Biochemist: Which surface does this nanobody cover on its target, an ASCH domain-containing protein from Eubacteriales?

The target sequence: MDGLIIKKKWLDLIVNGKKTIEIRGSDTKKEGEKIYLLESGTHKIVATAVISATYPISCSDWSEEREEHCVDISYSDLKKRYKTPYAWVLSDVTPIKDIWYYKHPQGAVIWVKNVEVVNKN

The starting nanobody: QVQLVESGGGLVQAGGSLRLSCGASGTISSFFRMGWYRQASGKQRELVASILKDGGTTYADSVKGRFTISRDNAKNTVYLQMNSLKPEDTAVYYCKAIEYSRGRVYRYWGQGTQVTVSS

Predicted structure:
């Protein structure tokens, strides 16, 4: 099962149910797949989720979906970061109650393929 | 076409309760997220409460512990139970629904129902 790397600030909002849209610079072909949510920098596996929809996010979508994406920048500033920003809709977010870690492959920034669960005990 | 219709608004004394209803002409089980927003006169519309398809709920800090969102799929209806009402809760309350289908987002708004809380 693959894992998506997310910064702790955004991951906390996803796990508490406030943030349902992850913003990325491209589409993904993993729509419908169950994935791990991986905390950037700590090697923690925090939850599982499904990417249930993806779409290029327009200026009006950005304005209308502030509560879903939770990002406090203008669409103009977003476009400076991403030529074509995409919404990745996360559903079935299920927190992992135990402390799980994964082996972080060298150079992985966005995706970890075939996550290897590693106990630190 | 999906149509959302709010009801249950009205005039109520501070400390009282109201239950808002949002009926949908489409099947609400297909909606990813439904929620209640409110807009007081001269202010921006704000999220009050939302409920996900899987049952997860979120609330604005200003209403936590006083308001409860719920869903009845059999009646195609989302509710907002509002208890311990304050004059600051006076606003037009709107129902919103979000549906995703094959690379597209669909957003639906009701026309709103007035809630007035007198001191």
């Amino acid at each position: 099962m693959d894992g998506l790397i997310i910064k702790k600030k955004w991951l906390d909002l996803i796990v508490n149910g406030k943030k349902t849209i992850e913003i990325r610079g491209s589409d993904t072909k993993k729509e419908g797949e169950k994935i791990y949510l991986l905390e950037s920098g700590t090697h923690k596996i925090v939850a599982t989720a499904v990417i249930s929809a993806t779409y290029p996010i327009s200026c009006s979508d950005w304005s209308e979906e502030r509560e879903e994406h939770c990002v406090d920048i203008s669409y103009s500033d977003l476009k400076k970061r991403y030529k074509t920003p995409y919404a990745w809709v996360l559903s079935d977010v299920t927190p992992i109650k135990d402390i799980w870690y994964y082996k972080h492959p060298q150079g992985a920034v966005i995706w970890v393929k075939n996550v290897e669960v590693v106990n630190k005990n | 076409q999906v149509q959302l219709v709010e009801s249950g608004g009205g005039l109520v004394q501070a400390g009282g309760s109201l239950r808002l209803s949002c009926g949908a002409s489409g099947t609400i089980s297909s909606f990813f997220r439904m929620g209640w927003y409110r807009q007081a006169s001269g202010k921006q519309r704000e999220l009050v409460a939302s409920i996900l398809k899987d049952g997860g709920t979120t609330y604005a800090d200003s209403v936590k512990g006083r308001f409860t969102i719920s869903r009845d799929n059999a009646k195609n209806t989302v509710y907002l139970q509002m208890n311990s009402l304050k004059p600051e809760d006076t606003a037009v309350y709107y129902c919103k629904a979000i549906e995703y289908s094959r690379g597209r987002v669909y957003r639906y708004w009701g026309q709103g129902t007035q809630v007035t809380v007198s001191s």

Structural biologist: It covers target strands bearing Ala53, Tyr55, Val89 and Ser91, a loop with Lys18 and Thr20, and an acidic helical stretch from Asp61 to Glu68. Numbering is sequential along each chain, not by an antibody scheme. Every structure and outcome here comes from computational prediction of the interface, not from measurement.

Biochemist: With the binder's Tyr100 to Gly, in CDR3, is binding tighter or looser than at the start?

Structural biologist: Far looser, by prediction. Tyr100 rests against the target's Ala53, Tyr55 and Val89, and with glycine no reliable pose emerges. Losing the ring probably uncovers this largely hydrophobic patch. The starting design remains the running best.

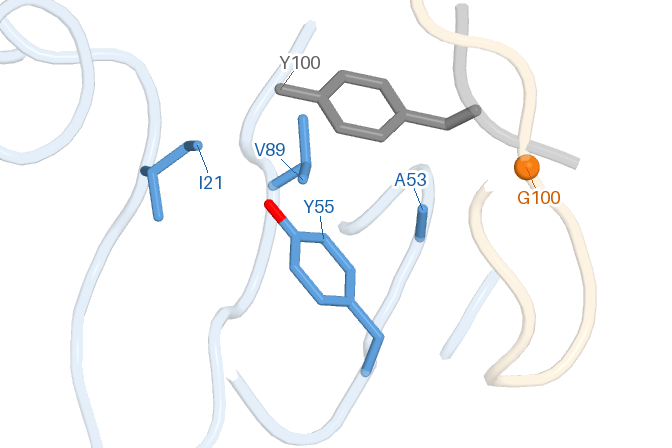
Tyr100 to Gly, with the old side chain gray, the new orange, and target Ala53, Tyr55 and Val89 blue. Throughout, dashed lines are the polar contacts of just the one model drawn; the discussion ignores those that don't recur across predictions.

Biochemist: Which binds more tightly, the running best or a variant with Phe32 to Tyr in CDR1?

Structural biologist: The running best, by a wide predicted margin. Phe32 nestles against the target's Thr20, Val89 and Ser91, whereas the variant cannot be placed with confidence. There may be no room for the added hydroxyl.

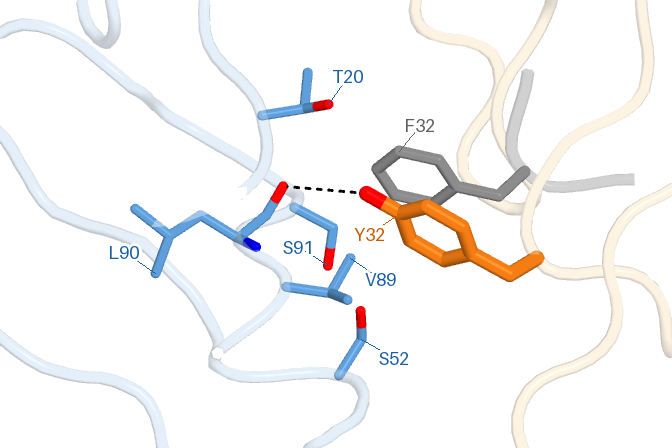
Phe32 to Tyr, beside target Thr20, Val89 and Ser91.

Biochemist: Do Val105 to Trp and Arg107 to Asn, together in CDR3, help or hurt?

Structural biologist: They are predicted to hurt badly. Val105 contacts the target's Tyr55 and Glu65, while Arg107 forms salt bridges with Asp61 and Glu65. The variant has no dependable pose. Added bulk, lost charge or both could be responsible.

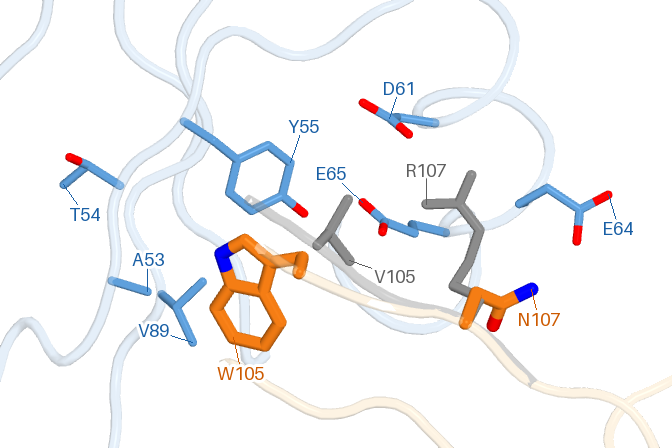
Val105 to Trp and Arg107 to Asn, overlaid on the earlier pose, near target Tyr55, Asp61 and Glu65.

Biochemist: Does Gly103 to Ala, also in CDR3, compromise binding?

Structural biologist: No, predicted binding is about the same. Either residue only grazes the target's Thr54 and Tyr55, so the methyl group seems to add little. It is not carried forward.

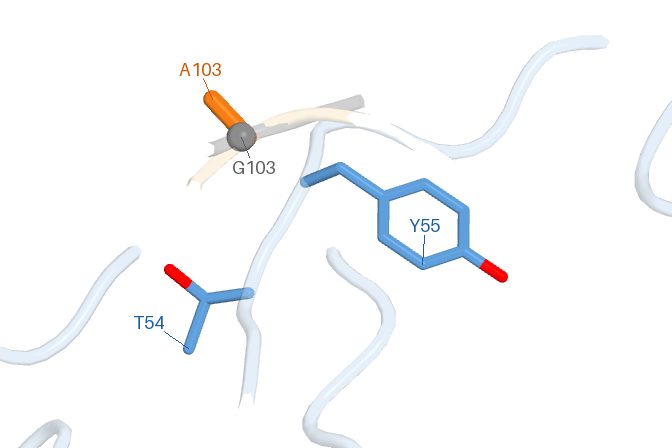
Gly103 to Ala, beside target Thr54 and Tyr55.

Biochemist: Would Phe32 to Gln mature the binder's affinity?

Structural biologist: No, it erodes predicted affinity. Glutamine gives up the ring's packing against target Thr20 and Val89 and merely brushes Ser91. A flexible amide apparently fills this site less well.

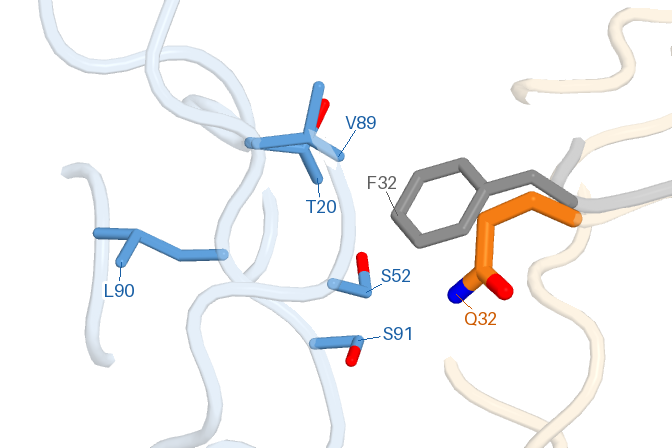
Phe32 to Gln, beside target Thr20, Val89 and Ser91.

Biochemist: Does Arg107 to Asn alone make the binder hold more tightly or more loosely?

Structural biologist: Much more loosely, in the prediction. Besides forming its salt bridges, arginine lies along the target's Asp61 and Glu64. Short, neutral asparagine probably cannot do either job, and no convincing pose remains. This replacement is damaging even without Trp105.

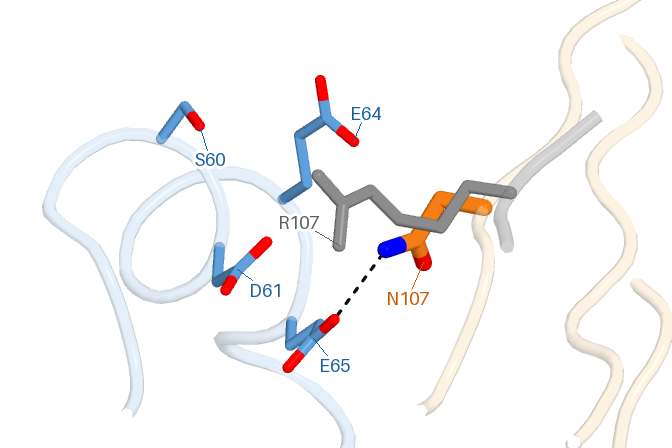
Arg107 to Asn, near target Asp61, Glu64 and Glu65.

Biochemist: Compare Phe32 to Gly with the running best: which binds more tightly?

Structural biologist: The running best is expected to, by far. Glycine leaves no side chain to meet the target's Thr20, Val89 and Ser91, and the binder's placement becomes uncertain. That suggests the site needs filling.

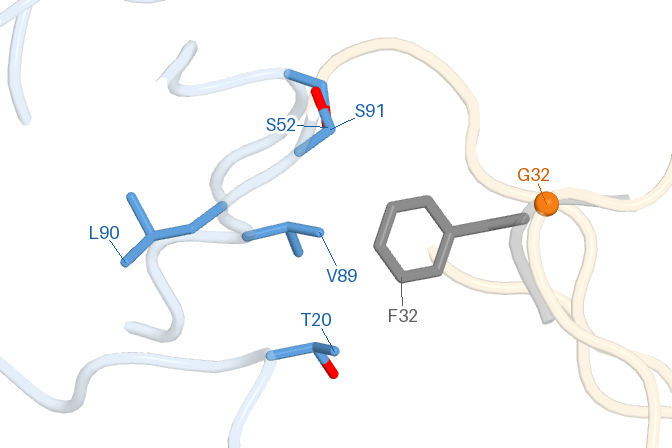
Phe32 to Gly, overlaid on the earlier pose, near target Thr20, Val89 and Ser91.

Biochemist: Does pairing Phe32 to Tyr with Arg104 to Glu, in CDR3, help or hurt?

Structural biologist: It hurts predicted binding severely. Arg104 only skims the target's Tyr55, and the variant gives no trustworthy pose. Tyr32 alone already causes a large loss, so this step says little about Glu104.

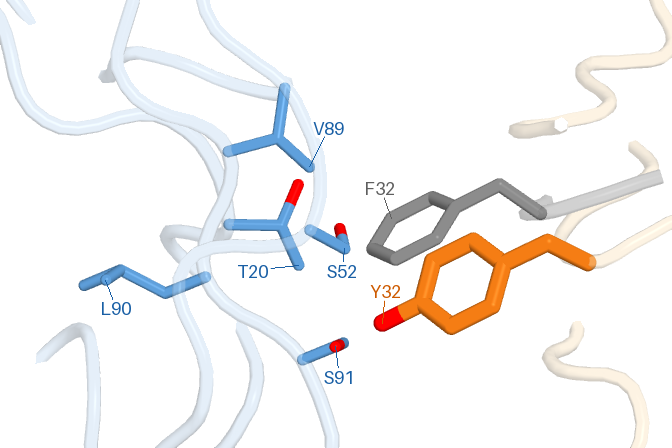
Phe32 to Tyr, with target Thr20, Val89, Leu90 and Ser91.

Biochemist: Does the binder's Tyr100 to Phe compromise binding?

Structural biologist: Yes, the computed loss is large. Phenylalanine keeps a ring that could cover target Ala53, Tyr55 and Val89, yet no reliable pose results. The hydroxyl seems to matter, though the contacts do not explain why.

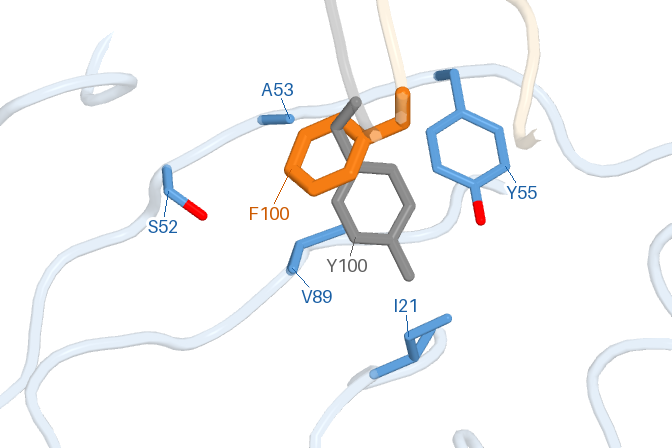
Tyr100 to Phe, beside target Ala53, Tyr55 and Val89.

Biochemist: Would Thr58 to Asn, in CDR2, count as affinity maturation?

Structural biologist: No, modelled affinity falls sharply. Threonine sits against the target's Lys18, which asparagine hardly reaches. Threonine's methyl group may suit the hydrocarbon part of lysine better than an amide does.

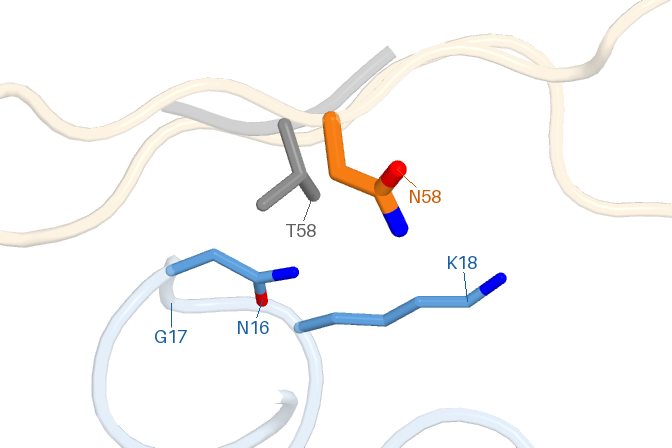
Thr58 to Asn, near target Asn16, Gly17 and Lys18.

Biochemist: With Val105 to Tyr, does the nanobody bind more tightly or more loosely?

Structural biologist: Far more loosely, as modelled. Valine fits against target Tyr55 and Glu65, while tyrosine leaves the pose unresolved. A large aromatic may crowd this spot, as tryptophan might in the earlier pair.

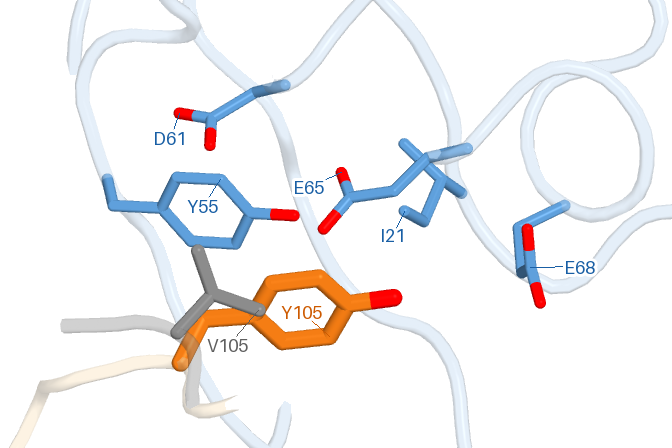
Val105 to Tyr, overlaid on the earlier pose, near target Tyr55 and Glu65.

Biochemist: Which binds more tightly, the running best or a variant with Ile98 to Val and Val105 to Pro in CDR3?

Structural biologist: The variant is predicted to, and it becomes the running best. Ile98 leans on the target's Glu68, which Val98 scarcely meets. Pro105 keeps the packing against target Tyr55, though here not against Glu65. The contacts do not explain the gain. Proline may stiffen the loop favorably, but neither replacement can be credited alone.

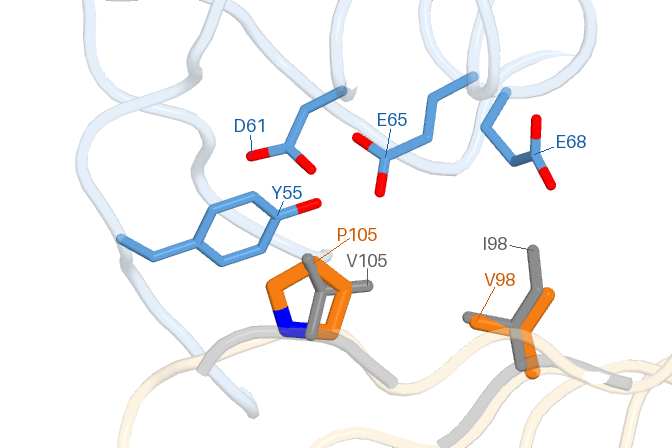
Ile98 to Val and Val105 to Pro, near target Tyr55, Glu65 and Glu68.

Biochemist: On that background, does Leu52 to Arg in CDR2 help or hurt?

Structural biologist: It hurts greatly, according to the prediction. Arginine retains leucine's contact with target Thr20 and adds a hydrogen bond to the backbone of Gly17, but the binder's Phe32 loses its own packing on Thr20. The longer side chain may gain its bond at a neighbor's expense.

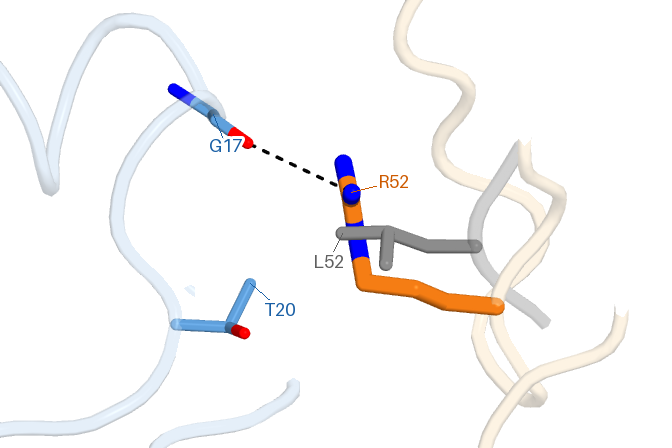
Leu52 to Arg, beside target Gly17 and Thr20.

Biochemist: Does Phe32 to His compromise binding relative to the running best?

Structural biologist: No, it is a predicted improvement, and it is kept. Histidine still lies against the target's Thr20 and Val89, and now forms hydrogen bonds with Ser91 and the backbone of Leu90. Its compact ring seems to fill the site while satisfying polar groups that phenylalanine cannot.

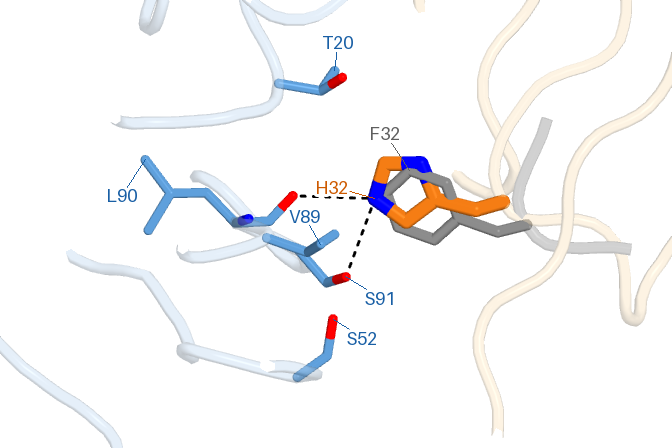
Phe32 to His, beside target Thr20, Val89, Leu90 and Ser91.

Biochemist: Would Gly56 to Thr, in CDR2, be an affinity-maturing replacement?

Structural biologist: Yes, computed affinity rises, and Thr56 joins the running best. Glycine makes no consistent contact, whereas threonine lightly touches the target's Asn16 and Gly17. It may extend the interface or steady CDR2, but such faint contacts leave the cause uncertain.

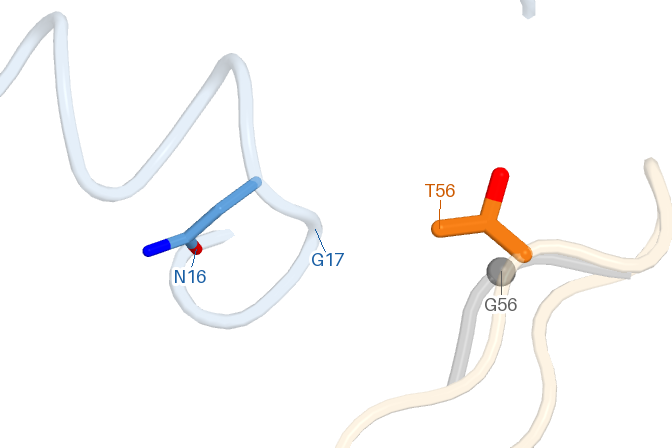
Gly56 to Thr, near target Asn16 and Gly17.

Biochemist: With His32 to Ser and Arg107 to Lys together, does the binder hold more tightly or more loosely?

Structural biologist: Much more loosely, by prediction, so neither is kept. Serine loses histidine's packing and hydrogen bonds. Lysine preserves the salt bridges to target Asp61 and Glu65, and packs against Glu64 and Glu65 rather than Asp61 and Glu64. That casts suspicion on serine, but this step does not separate the two.

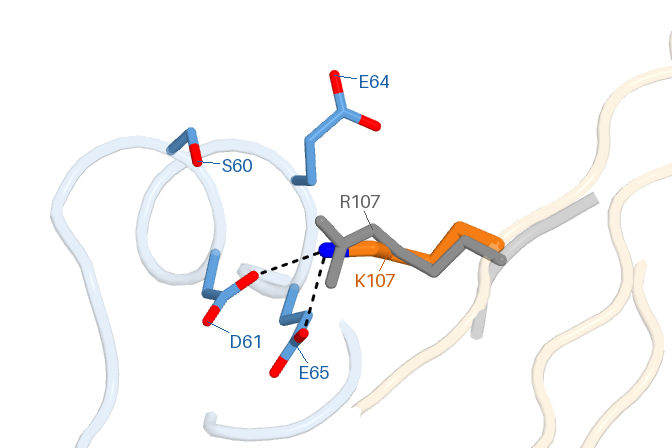
Arg107 to Lys, near target Asp61, Glu64 and Glu65.

Biochemist: Which design is best overall?

Structural biologist: The one combining Phe32 to His, Gly56 to Thr, Ile98 to Val and Val105 to Pro. It is predicted to bind far better than the start, with a confidently modelled interface.

Its sequence: QVQLVESGGGLVQAGGSLRLSCGASGTISSFHRMGWYRQASGKQRELVASILKDGTTTYADSVKGRFTISRDNAKNTVYLQMNSLKPEDTAVYYCKAVEYSRGRPYRYWGQGTQVTVSS

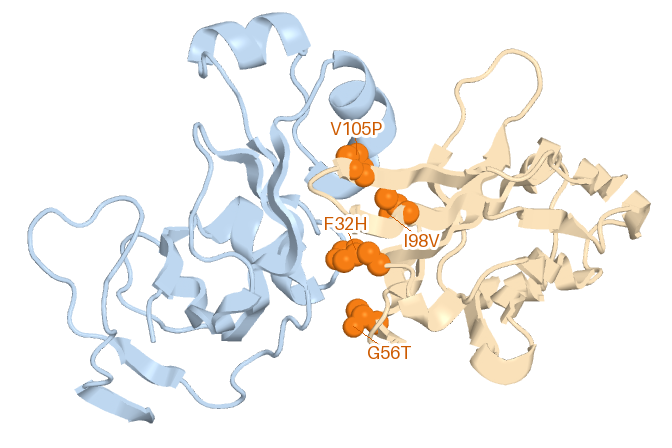
The final complex, with the target pale blue, the binder pale orange, and side chains that differ from the start as orange spheres.

Biochemist: What does this target want from a binder?

Structural biologist: Over the strands, the predictions favor two particular rings: histidine at binder position 32, which both packs and hydrogen bonds, and tyrosine at 100. Facing the acidic helix, they favor a long, positive side chain at 107, as arginine provides. The binder's Arg33 and Lys96 also form salt bridges with target Glu68 in the final design, although no step varies them. Along the target's loop, they favor the binder's Leu52, Thr56 and Thr58. Position 105 appears to want something compact, with proline favored in combination with Val98.

The predictions argue against tyrosine, glutamine or glycine at 32, glycine or phenylalanine at 100, large aromatics at 105, asparagine at 58 or 107, and arginine at 52, whose new hydrogen bond comes with a loss of neighboring packing.